User: A phenylalanine on the small ribosomal subunit protein eS27 of Caenorhabditis elegans lies in the site where my nanobody is modelled to bind.

The target sequence is: PLAVDLLHPEPQREIRCHKLKRLVQHPNSYFMDVKCSGCFKISTVFSHATTVVVCVGCNTVLCQPTRGKAKLTEGCSFRKKQ

The starting nanobody is: DVQLVESGGGLVQPGGSLRLSCAASGRISIINTMGWFRQAPGKEREFIGAIRVSTGKLYYALSEYGRFTISRDNSKNTLYLQMNSLRPEDTAVYYCAAMRIARSPDDFGDDYWGQGTLVTVSS

Here is the predicted structure of the unmutated complex.
């Protein structure tokens, strides 16, 4: 028989199990203006930011990444950009 | 809506201290955060610090940390700015500001501003 390594669907199957990281690159994503609850400065933040975003004026955390949408720090208001 | 009135400004010598007050009136229940800003002649408005009304959490600008202290009297809805070791470069109009509570993720509330109180630090 031919090499069974031609039939390694398990690696592709493992890749499918991580569908949130590969298949959905945030199709409902958007940019938003976030007003810092401390210094009133407005920053533009990606809805699915993958890193912690801090305010440039006071270094307060504006949002933290999650598996989906980034979680805004309590008290920050935001407005979705078109 | 919300009205903010600053007071306590004036002329002070270098090294002196001054306490500013900001009285809030109107729909104060919608205020999330109150803070202080200043604007020196020919410069942009600069953040000093703020306090989150519901928790008392304090925020200070990186550049002004150490000499200025913010506090609030909840019973009188009055915000204070204690300024110590004043220098001539602290001369500015000092503004009180308030930010409205966001009601939903799509809510981008308005800011409210006082008229300002002048602080002059000069020998």
């Amino acid at each position: 028989p031919l090499a069974v390594d031609l039939l390694h669907p398990e690696p592709q199957r493992e890749i499918r199990c991580h569908k949130l990281k590969r298949l959905v690159q945030h199709p409902n994503s958007y940019f938003m203006d976030v007003k810092c609850s401390g210094c009133f400065k407005i920053s533009t933040v990606f809805s699915h930011a993958t890193t912690v975003v801090v305010c440039v004026g006071c270094n307060t955390v504006l949002c933290q990444p999650t598996r989906g949408k980034a979680k805004l720090t309590e008290g920050c208001s935001f407005r979705k950009k078109q | 809506d919300v009205q903010l009135v600053e007071s306590g400004g004036g002329l002070v010598q270098p090294g002196g201290s001054l306490r500013l007050s900001c009285a809030a009136s109107g729909r104060i229940s919608i205020i999330n955060t109150m803070g202080w800003f200043r604007q020196a002649p020919g410069k942009e408005r600069e953040f000093i610090g703020a306090i989150r009304v519901s928790t008392g959490k304090l925020y200070y600008a990186l550049s002004e940390y150490g000499r200025f202290t913010i506090s609030r009297d909840n019973s009188k809805n009055t915000l204070y700015l204690q300024m110590n070791s004043l220098r001539p470069e602290d001369t500015a109009v000092y503004y009180c500001a308030a930010m409205r509570i966001a009601r939903s993720p799509d809510d981008f509330g308005d800011d409210y501003w006082g008229q300002g109180t002048l602080v002059t630090v000069s020998s």

How do they meet?

Reply: That residue is target Phe40, surrounded by binder Thr33, Phe37, Ala97, Met99 and Asp111. Binder Asp111 also forms a salt bridge with target Lys35, while Phe108 in CDR3 lies across the target's strands. Numbering runs sequentially along each chain, not by an antibody scheme. Every structure and outcome here is a computed view of the interface, not a laboratory measurement.

User: Does glycine in place of Asp106, in CDR3, make this a weaker binder?

Reply: Not weaker, just about equivalent in the prediction. Both residues only graze target Phe78. New contacts elsewhere, including binder Leu62 against target Gly57, bring no clear gain, so the start remains the baseline.

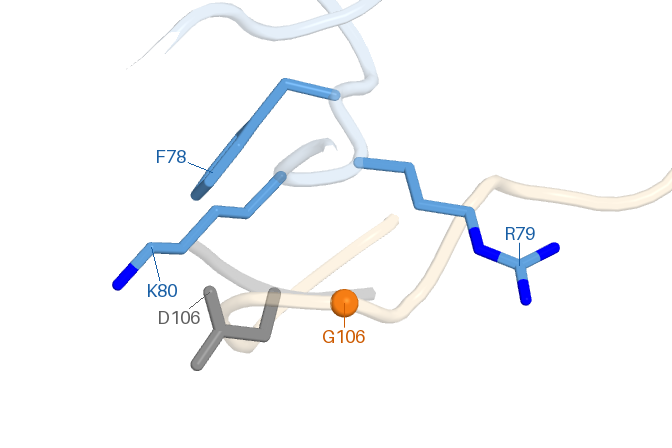
Glycine (orange) in place of binder Asp106 (gray), with target Phe78, Arg79 and Lys80 in blue. These views use one predicted model apiece and draw its polar contacts as dashes; the description keeps to bonds found in a majority of the models.

User: Determine whether leucine in place of Asn32, with glutamate in place of Asp107, retains, exceeds or falls short of the baseline's binding.

Reply: It is predicted to exceed it. In CDR1, Asn32 only brushes target Gly75, whereas Leu32 rests against target Ser37. In CDR3, Glu107 gains a backbone-to-backbone hydrogen bond with target Phe78, a pairing that suits an exposed strand. Either substitution could be responsible, and both enter the baseline.

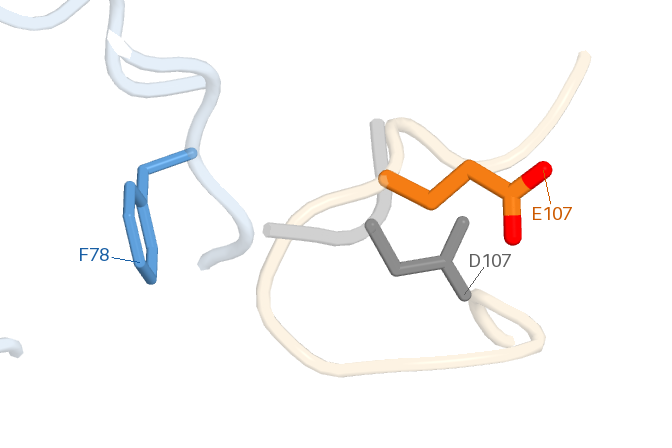
Glutamate in place of binder Asp107, with target Phe78.

User: Is the variant with methionine in place of Ala98 a stronger binder than this baseline?

Reply: No, it is computed to be equivalent. Either CDR3 residue makes only glancing contact with target Phe40, so the extra length apparently goes unused. Ala98 stays.

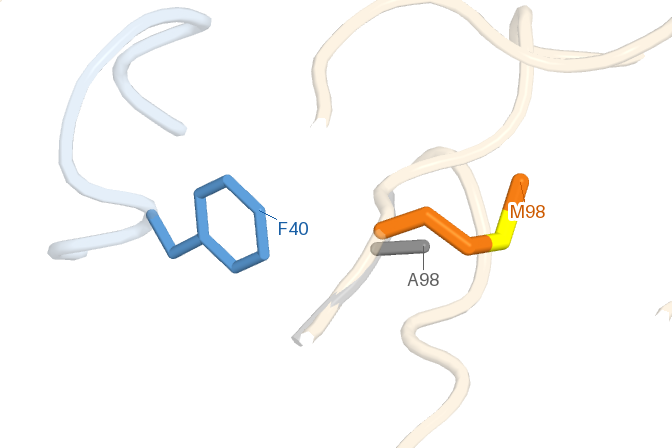
Methionine in place of binder Ala98, with target Phe40.

User: Does glycine in place of Asp106 weaken the binder on the current baseline?

Reply: Not weaker; predicted stronger, in fact. Asp106 now leans on target Phe78. Glycine gives up that packing, but binder Gly109 gains a backbone hydrogen bond to target Ser77, perhaps because a more flexible loop settles better. Gly106 is carried forward, and its neutral showing earlier suggests that its value depends on the surrounding sequence.

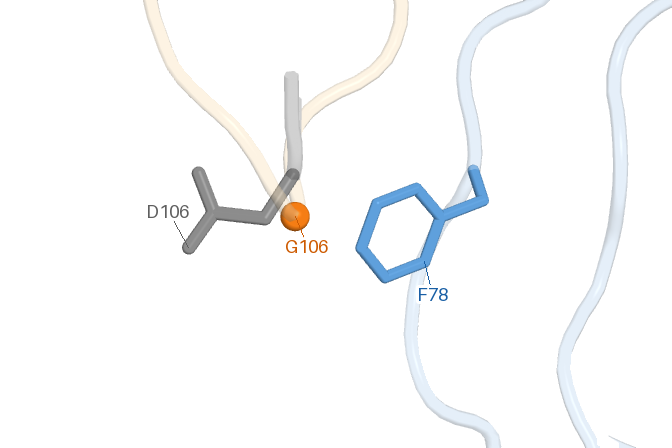
Glycine in place of binder Asp106, with target Phe78.

User: Does glutamine in place of Gly109 retain, exceed or fall short of the baseline's binding?

Reply: It falls short in the prediction. The backbone of Gly109, in CDR3, hydrogen-bonds to target Lys35 and Ser77, and glutamine loses both bonds. A side chain may hinder that close approach, so Gly109 stays.

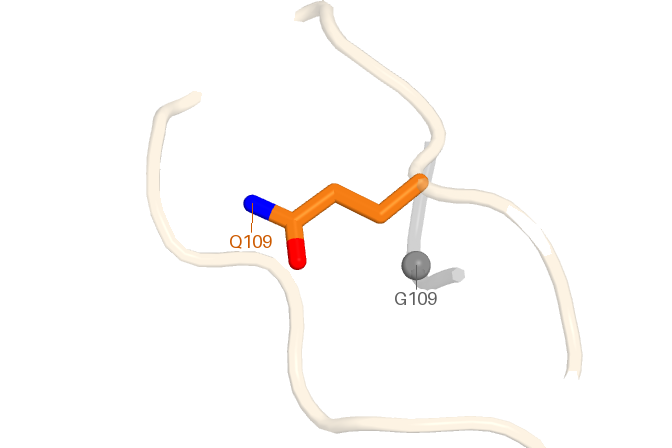
Glutamine in place of binder Gly109, with the old binder laid onto the new pose.

User: Is threonine in place of Gly106 stronger than the baseline?

Reply: No, it is modelled as weaker. Threonine packs against target Phe78, which glycine only skims, but binder Thr33 loses its packing with target Phe40, and binder Leu62 its backbone bond to target Gly57. The local gain seems to cost fit elsewhere, and Gly106 stays.

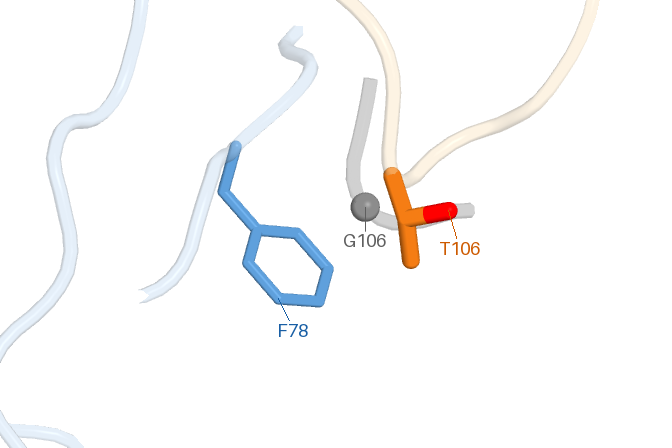
Threonine in place of binder Gly106, with target Phe78.

User: I wonder whether glutamate in place of Arg52, with glycine in place of Ala97, makes a weaker binder.

Reply: Yes, a weaker one by prediction. In CDR2, Glu52 hydrogen-bonds to target Ser37, which arginine hardly reaches. However, Gly97 lacks the methyl group that meets target Phe40, and binder Leu62 loses its hold on target Gly57 and Cys58. This step cannot apportion the blame, and neither substitution is kept.

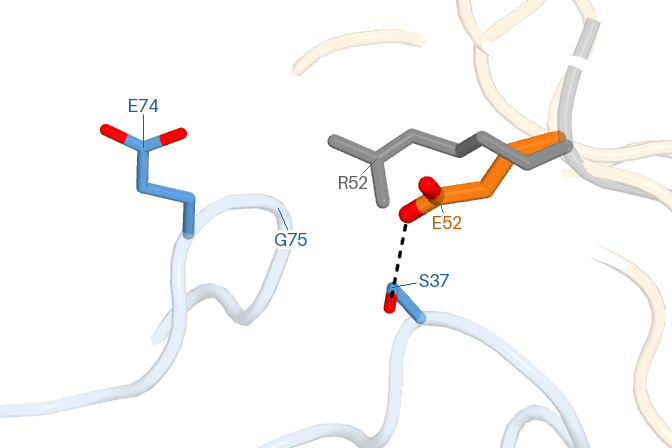
Glutamate in place of binder Arg52, with target Ser37, Glu74 and Gly75.

User: Determine whether arginine in place of Gly106 retains, exceeds or falls short of the baseline's binding.

Reply: Its predicted binding falls short. Arginine adds packing against target Phe78 but brings a positive charge near target Lys69, which probably repels it. The backbone bonds from binder Glu107 to target Phe78 and binder Gly109 to target Ser77 give way to others. Gly106 remains.

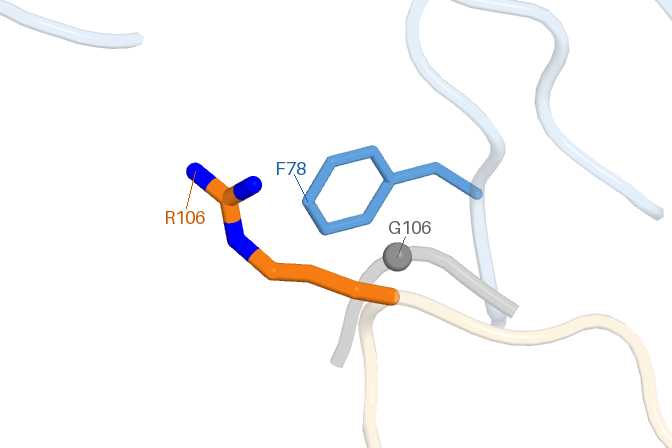
Arginine in place of binder Gly106, with target Phe78.

User: Does isoleucine in place of Glu107, with glutamine in place of Phe108, give a stronger binder?

Reply: No, it is predicted to be far weaker. Ile107 loses the backbone bond to target Phe78. Gln108 hydrogen-bonds to the backbone of target Asp33 but gives up the ring's packing against target Asp33, Lys35 and Ile42. A polar amide probably suits this partly greasy patch poorly, although either substitution may contribute. Both are dropped.

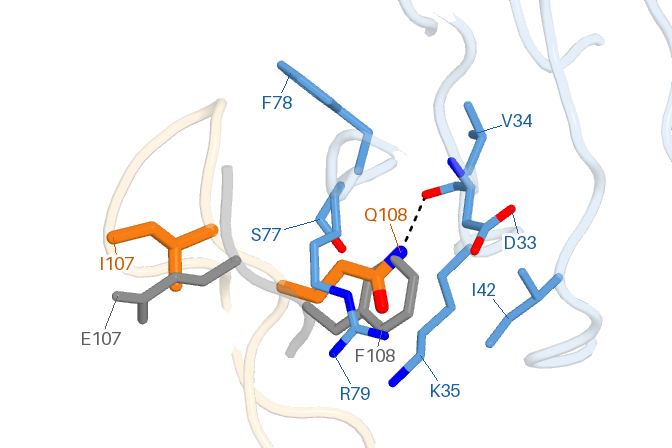
Glutamine in place of binder Phe108 and isoleucine in place of Glu107, with target residues including Asp33, Lys35, Ile42 and Phe78.

User: Would glutamate in place of Met99, with tryptophan in place of Pro105, weaken binding?

Reply: Yes, greatly, according to the prediction. In the baseline's CDR3, Met99 nestles against target Lys35, Ser37 and Phe40, while Pro105 has no consistent target contact. The variant cannot be placed reliably, so contacts cannot explain the result. Burying a charge or losing proline's rigidity might each hurt. The baseline stands.

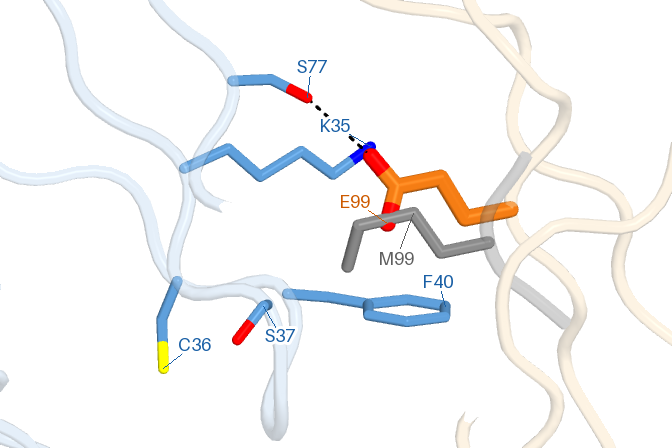
Glutamate in place of binder Met99, with target residues including Lys35, Ser37 and Phe40.

User: Does tyrosine in place of Ala97 match, exceed or fall short of the baseline?

Reply: Its computed binding falls far short. Ala97 sits directly against target Phe40, and with tyrosine no dependable binding arrangement emerges. A large ring plausibly fills the space the target's ring needs. Ala97 stays.

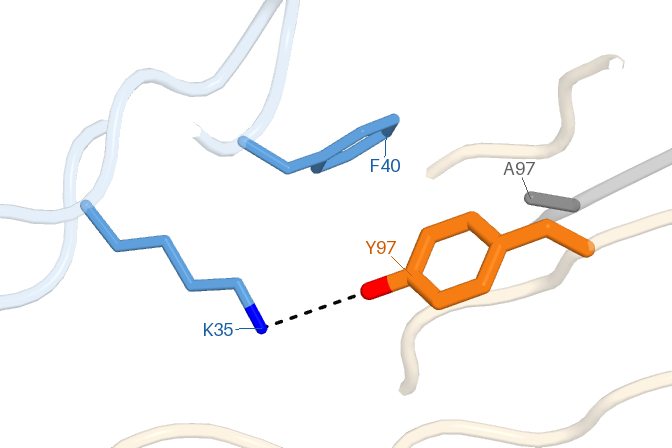
Tyrosine in place of binder Ala97, with target Lys35 and Phe40.

User: Is the variant with tyrosine in place of Glu107 stronger?

Reply: No, it is expected to be weaker. The backbone bond to target Phe78 survives, but binder Gly109 loses its bond to target Ser77, suggesting that the ring shifts the loop. Glu107 is retained.

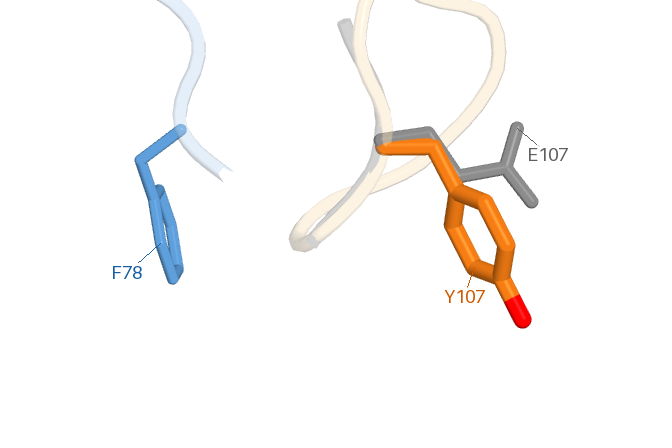
Tyrosine in place of binder Glu107, with target Phe78.

User: Does leucine in place of Phe108 make a weaker binder?

Reply: Not weaker; the prediction is actually stronger. Leucine keeps the packing against target Ile42, Phe78 and Arg79 while shedding that with Asp33, Lys35 and Ser77. Lost contacts do not explain a gain, though a smaller hydrophobic side chain may fit more comfortably. Leu108 joins the baseline.

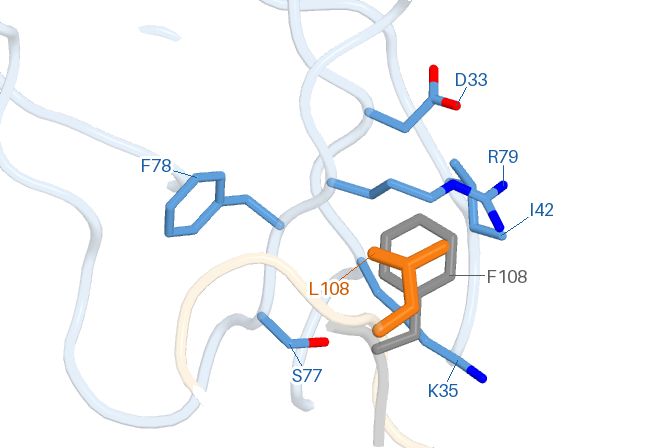
Leucine in place of binder Phe108, with target residues including Ile42, Phe78 and Arg79.

User: Determine whether histidine in place of Tyr59, with lysine in place of Leu108, retains, exceeds or falls short of that binding.

Reply: It is predicted to fall far short, with no trustworthy placement on the target. In the baseline, Tyr59 of CDR2 lies against target Gly38 and Thr60, and Leu108 covers target Ile42 and Phe78. Lysine would bring positive charge to that nonpolar spot beside target Arg79, a plausible penalty, but histidine may contribute too. Neither is kept.

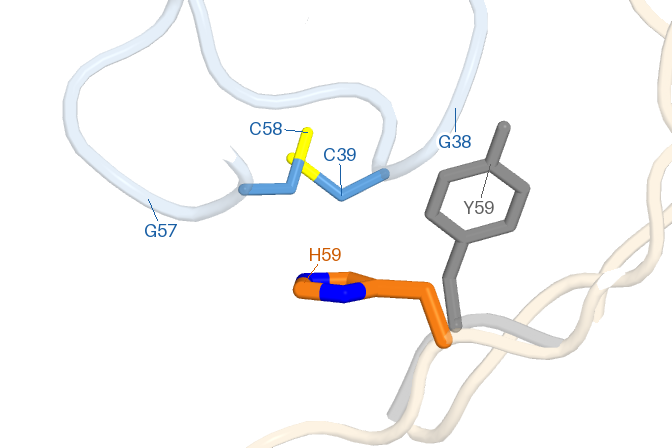
Histidine in place of binder Tyr59, with the old binder laid onto the new pose near target Gly38, Cys39, Gly57 and Cys58.

User: Is asparagine in place of Glu107 stronger than the baseline?

Reply: No, slightly weaker as modelled. The backbone bond to target Phe78 persists. Binder Leu108 gains contact with target Lys35 while binder Leu62 loses target Asn59, a trade that does not clearly explain the small decline. Glu107 stays.

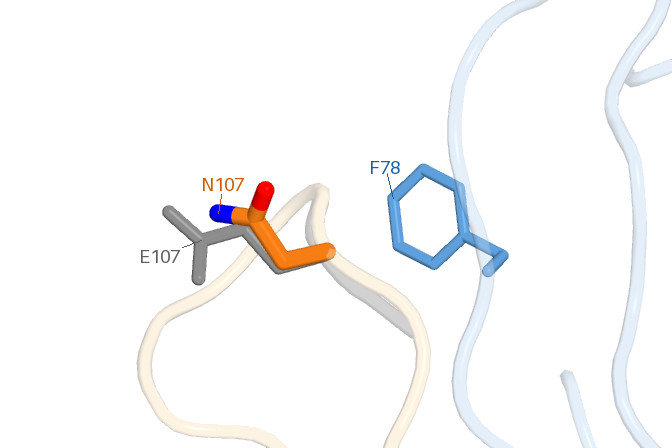
Asparagine in place of binder Glu107, with target Phe78.

User: I wonder whether tyrosine in place of Gly109 weakens the binder.

Reply: Yes, predicted binding is weaker. Tyrosine keeps the backbone bond to target Lys35 but loses the one to Ser77. As with glutamine, a side chain seems to disturb this close fit, so Gly109 remains.

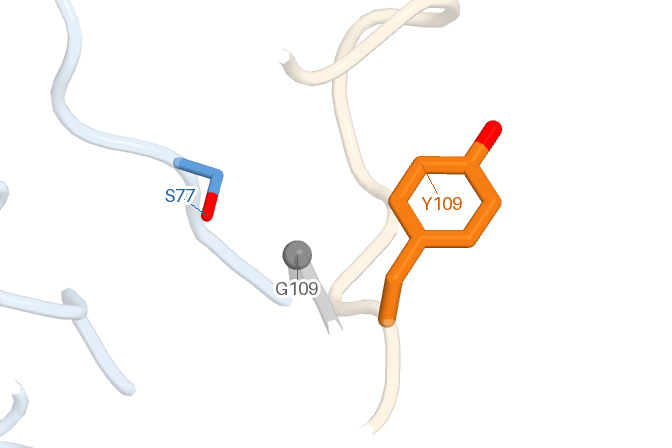
Tyrosine in place of binder Gly109, with target Ser77.

User: Which design is best overall?

Reply: It has leucine in place of Asn32, glycine in place of Asp106, glutamate in place of Asp107 and leucine in place of Phe108. Its predicted binding is far better than the start's, with moderate confidence in the modelled interface.

Its sequence is: DVQLVESGGGLVQPGGSLRLSCAASGRISIILTMGWFRQAPGKEREFIGAIRVSTGKLYYALSEYGRFTISRDNSKNTLYLQMNSLRPEDTAVYYCAAMRIARSPGELGDDYWGQGTLVTVSS

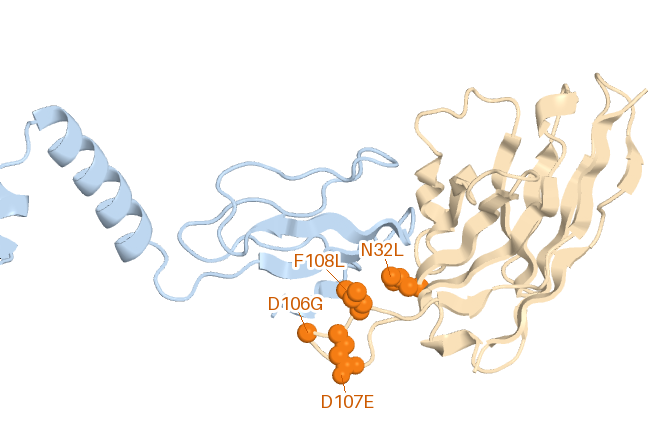
The whole final complex, with the target pale blue, the binder pale orange and side chains that differ from the start as orange spheres.

User: What does this target want from a binder?

Reply: The predictions favor a snug pocket for target Phe40, lined by binder Thr33, Phe37, a small Ala97 and a nonpolar Met99, with Asp111 alongside pairing with target Lys35. Thr33, Phe37 and Asp111 are never varied, so their roles rest on contacts alone.

Along the target's strands, they favor a hydrophobic residue at binder position 108, leucine over phenylalanine, against target Ile42, Phe78 and Arg79. Backbone hydrogen bonds flank it, from Glu107 to target Phe78 and from Gly109 to target Lys35 and Ser77, with Gly106 probably supplying flexibility. On the target's loops, binder Leu32, Tyr59 and Leu62 add packing, and Leu62 bonds to the backbone of target Gly57.

They disfavor bulk at binder position 97, side chains at 106 and 109 in this final loop, and tyrosine or, mildly, asparagine at 107. Polar or charged residues at 99 and 108 also look unfavorable, though that evidence comes only from paired substitutions.